Swapping side chains on a minibinder against a bacterial putative restriction endonuclease domain-containing protein

The target is a putative restriction endonuclease domain-containing protein from bacteria.

Target sequence: MATTAQTVRRKRRYTEEDLKRLPRDGYKYELVNGRIRQVPTGGRHGELGAGLTARLWNHVRRWAKVYDSSTGFRMNSGNIRSPDVSVLRKERLEGGKSPEDFINGAPDLAVEIVSPSERPAEIYAKLGEYFESGAQEVWLIFPERKQVHRYTPSLQVQVLNENEVLTTPLLPDFELPLRELFEEA

Starting binder: DDDDDESDEELFEEFEEKLKKAGIDPEDEDFQEVKKFLRKIKDPKRKKQHFELFLFLAEMSKEYEERERRQ

Predicted complex (target, then binder):
């Protein structure tokens, strides 16, 4: 019996290179505070993300890139975050083109479709990290509550219900009727 | 301005009472971490908004955990 052979070890801190070497098992991962965490992949989550991606892309494609949840962004902290949907102005990209590697800094808009299993402290940490890393807006989408919370860098928040239309100075002339976003999503 | 710290403590007392009414322990680890974030917000109106958002998140998390236990 080798009960004394168990070593109390500090948890290993993973790096960006470790994240890149993960097996291709069909899941998506983020690097957060030296740990690798799995990103949600449910059908309703994906449907909401795809619908929003399409609406944003159609509106901003002349001046910005729109990314889905497969894109990693390097935070100032060293974390790698993968927002469900993101918008990044082309002038922030070398030559206006998407790199092959992770993107430095937060996108101008980061959208998170929030799972009820996610701890509040984790959500707030993510919110702060995006703004520290250059985000201009963060949207939190709550499918069960059919609400969107729109945050600015000054931490002002606009809470929008299903019967409202999301507009923002960040996306001139963009209108997102939330009933349309949440319909059959 | 100079009185914001005293008003701040009154706000956090109010926040903690609301937590208790919602069945949330004020010493909860998530609230203690979010409290650090709230203290950085100087505008009392904005601070209250973010506390209400924490309550919203905590209620969702609590409901999720309750569903898991009933399985």
């Amino acid at each position: 019996m080798a009960t004394t052979a168990q070593t109390v070890r500090r948890k290993r801190r993973y790096t960006e290179e470790d994240l890149k070497r993960l097996p291709r098992d069909g899941y998506k991962y983020e690097l957060v505070n030296g740990r690798i965490r799995q990103v949600p992949t449910g059908g309703r989550h994906g449907e909401l993300g795809a619908g929003l991606t399409a609406r944003l892309w159609n509106h901003v494609r002349r001046w910005a890139k729109v990314y889905d949840s497969s894109t990693g962004f390097r935070m100032n902290s060293g974390n790698i975050r993968s927002p469900d949907v993101s918008v990044l102005r082309k002038e922030r990209l070398e030559g206006g083109k998407s790199p092959e590697d992770f993107i430095n800094g937060a996108p101008d808009l980061a959208v998170e479709i929030v799972s009820p299993s996610e701890r509040p402290a984790e959500i707030y940490a993510k919110l702060g990290e995006y703004f520290e890393s250059g985000a201009q807006e963060v949207w939190l989408i709550f499918p069960e509550r059919k609400q969107v919370h729109r945050y600015t860098p000054s931490l002002q928040v606009q809470v929008l219900n299903e019967n409202e239309v999301l507009t923002t100075p960040l996306l001139p002339d963009f209108e997102l009727p939330l009933r349309e976003l949440f319909e059959e999503a | 301005d100079d009185d914001d710290d005293e008003s701040d403590e009154e706000l956090f007392e109010e926040f903690e009472e609301k937590l208790k009414k919602a069945g949330i322990d004020p010493e909860d680890e998530d609230f203690q971490e979010v409290k650090k974030f709230l203290r950085k917000i100087k505008d009392p109106k904005r601070k209250k908004q973010h506390f209400e958002l924490f309550l919203f998140l905590a209620e969702m998390s609590k409901e999720y955990e309750e569903r898991e236990r009933r399985q």

The structures and changes in binding described here all come from computation, with nothing measured in the lab.

Trial 1. For this binder, swapping Asp30 to Trp and Phe56 to Lys is predicted to hinder binding greatly. Asp30, in helix 2, originally forms a salt bridge with the target's Arg119, while Phe56, in helix 3, rests against the target's Phe142, Arg145, Gln147 and His149. The variant cannot be placed reliably on the target. Losing the salt bridge or putting a positive charge near Arg145 could each be responsible. The starting design remains the incumbent, the best so far.

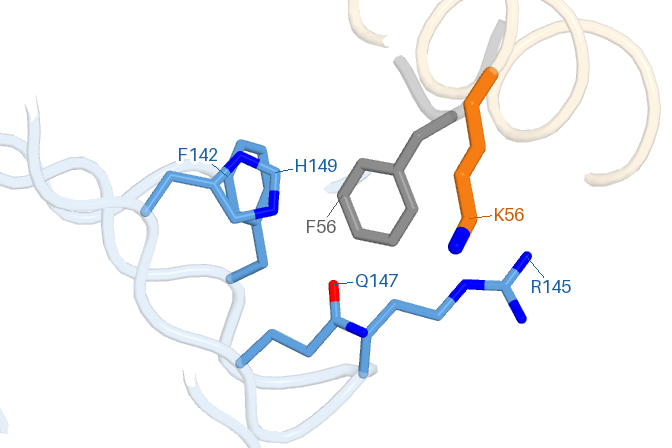
Phe56 to Lys beside the target's Phe142, Arg145, Gln147 and His149, with the old side chain gray, the new one orange and target residues blue. Dashes in these pictures mark polar contacts in a single prediction; the text counts only contacts that most of the models share.

Trial 2. The verdict on Gln49 to Ala, in helix 3, is reduced predicted binding. Gln49 reaches the target's Val157, whereas Ala keeps no consistent contact, and the binder's Phe56 also loses the target's Gln147. A methyl group is probably too short to cover this spot. The swap is dropped.

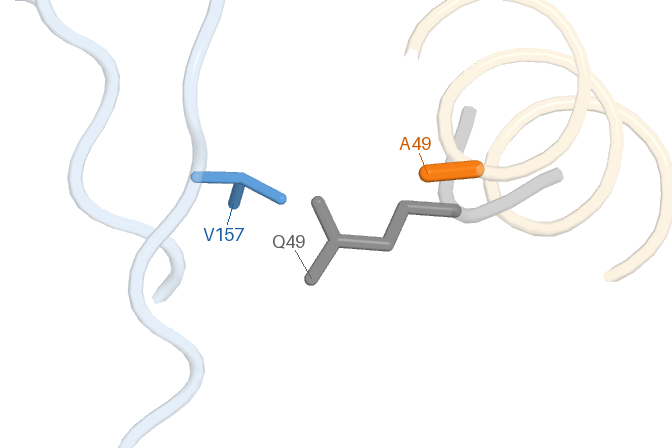
Gln49 to Ala, with the target's Val157.

Trial 3. Following Val34 to Thr, in helix 2, the modelled complex is less stable. Val34 sits against the target's Tyr124, which Thr only grazes. The two side chains are similar in size, so trading a methyl for a hydroxyl likely makes a poorer partner for the ring. Val34 stays.

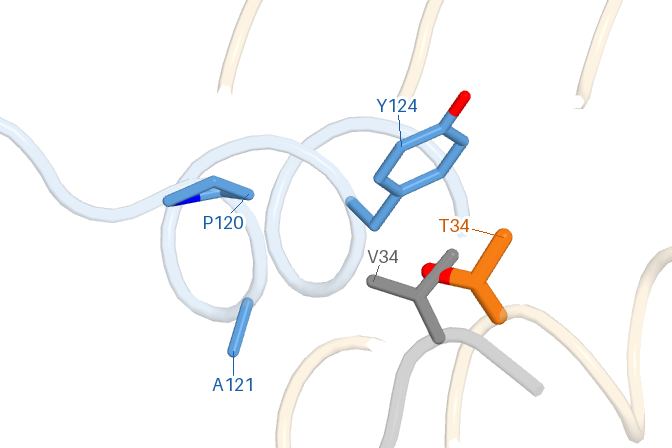
Val34 to Thr, with the target's Pro120, Ala121 and Tyr124.

Trial 4. For this binder, Arg67 to Glu, late in helix 3, is expected to hinder binding. Arg67 pairs with the target's Glu144, and reversing the charge removes that salt bridge with nothing lasting in its place. The binder's Arg46 also slips off the target's Leu155. The lost charge pair is the simplest explanation, and the incumbent stands.

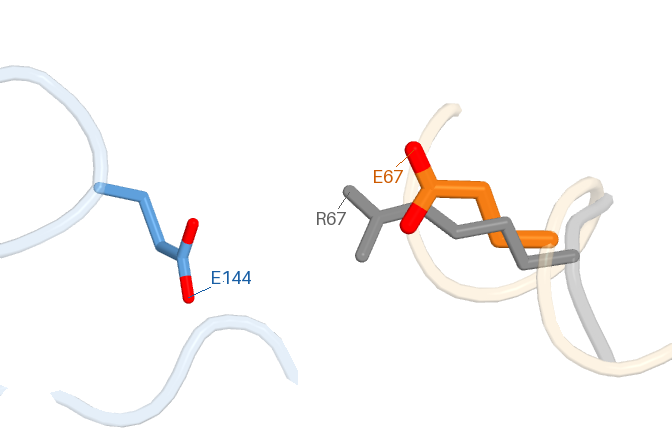
Arg67 to Glu, with the target's Glu144.

Trial 5. The verdict on Leu53 to Gln with Leu57 to Ala is sharply reduced predicted binding. Both sit in helix 3, where Leu53 covers the target's Tyr151 and Val157, and Leu57 nestles among its Pro120, Ile123, Tyr124 and Phe142. No dependable binding arrangement emerges for the variant. Making one leucine polar and shortening the other plausibly strips out the hydrophobic center of the interface, though their shares cannot be separated. Both leucines stay.

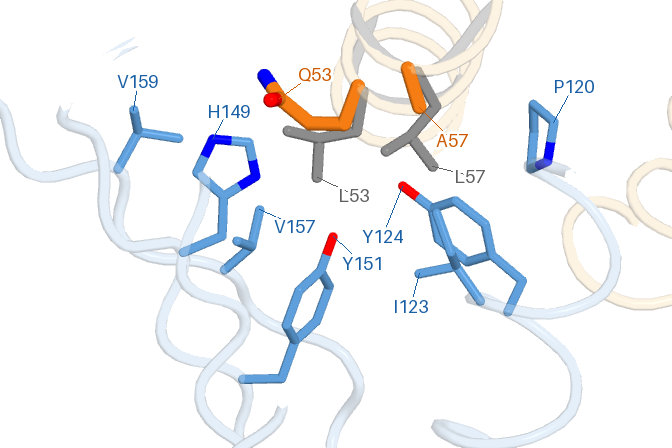
Leu53 to Gln and Leu57 to Ala, with target residues including Pro120, Ile123, Tyr124, Tyr151 and Val157.

Trial 6. Following Glu33 to Asp and Ile41 to Tyr, the computed complex is much less stable. Position 33, in helix 2, only brushes the target's Ala121 either way. Ile41, in a loop, leans on the target's Leu155, but Tyr finds no regular partner. The binder's Arg46, His50 and Met60 also lose the target's Leu155, Tyr151 and Pro116, respectively. The bulky ring may disturb the fit, but it is not tested alone. Neither swap is kept.

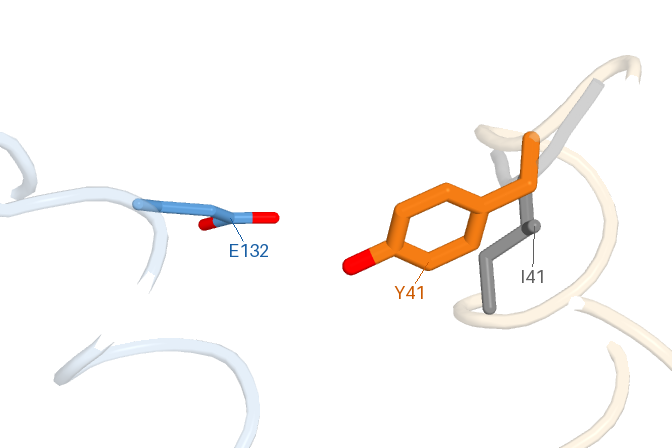
Ile41 to Tyr near the target's Glu132, with the old binder laid onto the new pose.

Trial 7. For this binder, Tyr64 to Arg, in helix 3, is predicted to hinder binding severely. Tyr64 lies against the target's Pro116 and Ser117, and Arg retains only Pro116. Farther away, the binder's Leu57 loses the target's Tyr124, and Arg46 loses Leu155. A positive charge may be unwelcome this near the target's Arg145. The incumbent is unchanged.

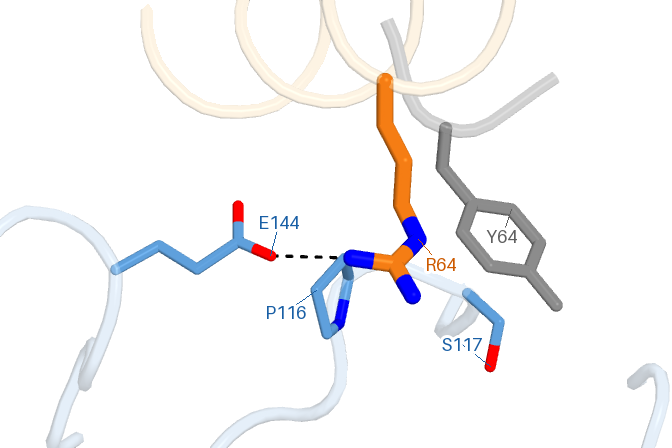
Tyr64 to Arg, with the target's Pro116, Ser117 and Glu144.

Trial 8. The verdict on Glu33 to Asp with Phe37 to Met, both in helix 2, is essentially unchanged predicted binding. The binder shifts, and Asp33 forms a salt bridge with the target's Arg119. Met37 keeps Phe's contact with the target's Tyr124 but exchanges Leu155 for Ala125. The binder's His50 now hydrogen-bonds to Tyr124 through its side chain instead of its backbone, and Ser61 gains the target's Pro120, while Ile41 and Gln49 lose their partners. Gains and losses seem to cancel, so the incumbent stays.

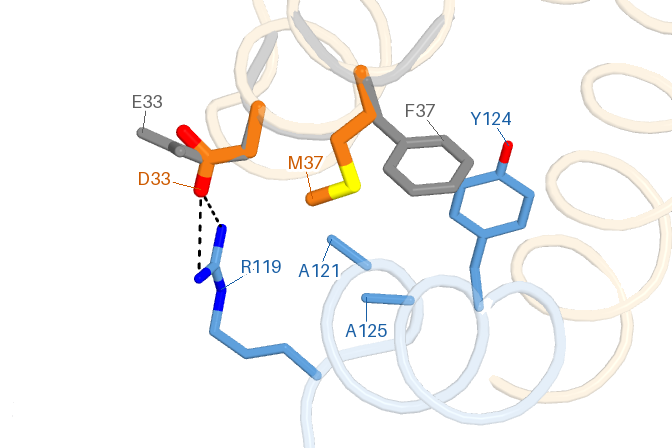
Phe37 to Met and Glu33 to Asp, with the target's Arg119, Ala121, Tyr124 and Ala125 and the old binder laid onto the new pose.

Trial 9. Following Glu63 to His and Arg67 to Thr, the modelled complex is far less stable. These helix 3 residues originally make complementary salt bridges, Glu63 to the target's Arg145 and Arg67 to its Glu144. Neither replacement holds on to the target, and the binder's Ile41 and Arg46 both leave the target's Leu155. Ser61 gains the target's Pro120, but that seems little compensation for the lost charge pairs. Both swaps are discarded.

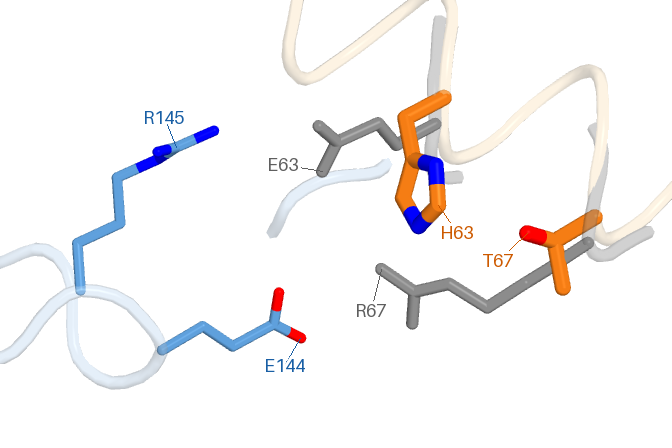
Glu63 to His and Arg67 to Thr, with the target's Glu144 and Arg145.

Trial 10. For this binder, His50 to Met with Phe54 to Leu, both in helix 3, is expected to hinder binding greatly. His50 takes part in hydrogen bonds with the target's Tyr124 and the backbone of its Leu155. Met touches the target's Tyr124 and Tyr151 but makes neither bond, and position 54 moves from the target's Pro120 to Tyr124. New contacts appear, including a salt bridge from the binder's Asp28 to the target's Arg119, yet they apparently cannot replace the hydrogen bonds, the ring against Pro120, or both. The incumbent holds.

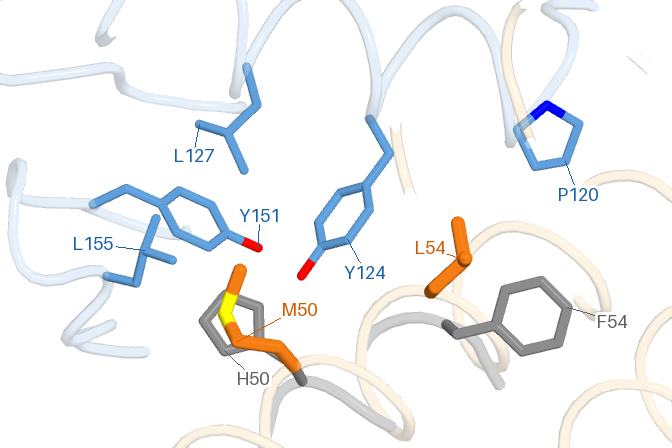
His50 to Met and Phe54 to Leu, with the target's Pro120, Tyr124, Leu127, Tyr151 and Leu155.

Trial 11. The verdict on Val34 to Leu with Glu59 to Gln is weaker predicted binding. Leu still meets the target's Tyr124, and position 59, in helix 3, only skims the target's Arg145 before and after. Apart from the binder's Arg46 losing the target's Leu155, little changes, so the contacts do not really explain the result. Neither swap carries forward.

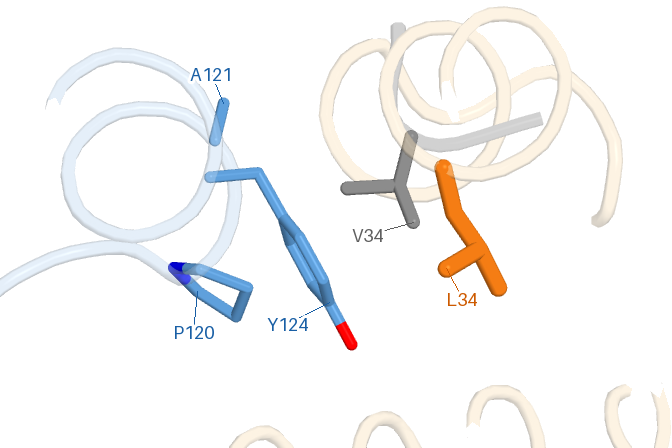
Val34 to Leu, with the target's Pro120, Ala121 and Tyr124.

Trial 12. Following Tyr64 to Met, the computed complex is much more stable. Position 64 leaves the target's Pro116 and Ser117 for its Arg145, and the binder resettles. Its Glu33 gains a salt bridge to the target's Arg119, His50 a side-chain hydrogen bond to Tyr124, and Leu53 a contact with Leu127. In exchange, the binder's Phe37 and Ile41 release the target's Leu155, and Arg46 loses its hydrogen bond to the backbone of Ser154. Met is flexible like the Arg tried earlier but uncharged, which may let helix 3 seat better. This design becomes the incumbent.

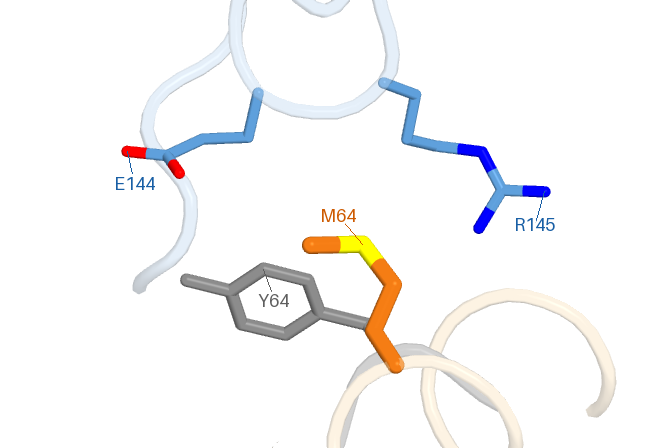
Tyr64 to Met, with the target's Glu144 and Arg145 and the old binder laid onto the new pose.

Trial 13. For this binder, Val34 to Met with Arg67 to Glu is predicted to hinder binding strongly. In the new incumbent, Val34 touches the target's Ala121 and Tyr124, and Met keeps only Tyr124. Arg67 now sits near the like-charged target Arg145, so Glu might seem a natural fit, but it forms no persistent contact. Compact Val may simply fit best, though the contacts hardly account for so large a drop. Both swaps are dropped.

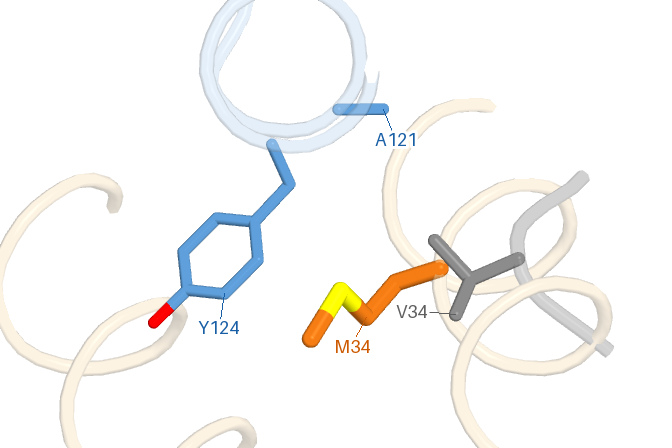
Val34 to Met, with the target's Ala121 and Tyr124.

Trial 14. The verdict on Asp30 to Ser with Met64 to Val is greatly reduced predicted binding. Ser lacks the charge for Asp30's salt bridge to the target's Arg119, and short, branched Val probably cannot match Met64's reach to the target's Arg145. The variant's position on the target is too uncertain to read new contacts, and either swap could be the cause. The incumbent stays.

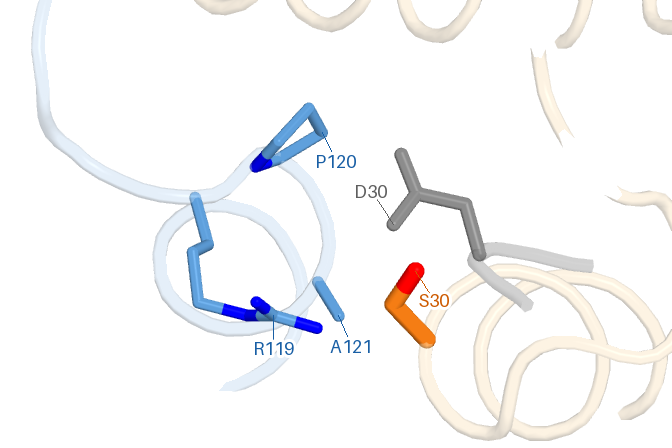
Asp30 to Ser, with the target's Arg119, Pro120 and Ala121.

Trial 15. Following Phe54 to Tyr and Met60 to His, both in helix 3, the modelled complex is more stable. Tyr54 preserves the ring's contacts with the target's Pro120 and Ala121. His60 keeps the target's Phe142 and Arg145, gives up His149, and adds a hydrogen bond to Arg145. The binder's Phe56 and Leu57 also gain Phe142, while Met64 leaves Arg145. The new bond and closer packing are plausible causes, but neither swap is isolated. Both are kept.

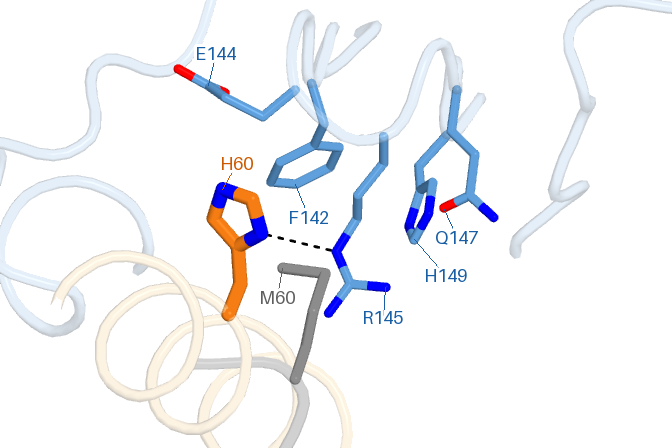
Met60 to His, with the target's Phe142, Glu144, Arg145, Gln147 and His149.

The best design overall carries Tyr64 to Met, Phe54 to Tyr and Met60 to His. It is predicted to bind far better than the start, with a confidently modelled interface.

Final binder: DDDDDESDEELFEEFEEKLKKAGIDPEDEDFQEVKKFLRKIKDPKRKKQHFELYLFLAEHSKEMEERERRQ

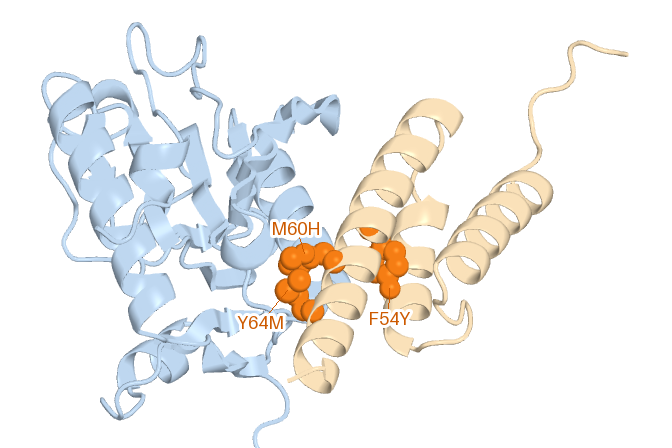
The whole final complex, with the target pale blue, the binder pale orange and side chains that differ from the start as orange spheres.

The predictions favor a hydrophobic center on the binder's helix 3. Leu53 and Leu57 together cover the target's Pro120, Ile123, Tyr124, Leu127, Phe142 and Tyr151, with an aromatic ring at binder position 54 over Pro120 and Phe56 against Phe142. Around the target's Tyr124, they favor the binder's compact Val34 and hydrogen-bonding His50, while position 37 seems to tolerate Met as well as Phe.

At the edges, the target's arginines call for acidic or polar partners: binder Asp30 and Glu33 for Arg119, and Glu63 and His60 for Arg145. Position 64 does best with flexible, uncharged Met, which ends up against the target's Pro116 and Glu144.

The predictions argue against Thr at binder position 34, Ala at 49, Arg at 64 and Glu at 67. On the weaker evidence of paired swaps, also avoid removing the acids at 30 and 63, enlarging Val34 or Ile41, replacing His50 with a nonpolar side chain, or making the central hydrophobic residues small, polar or charged.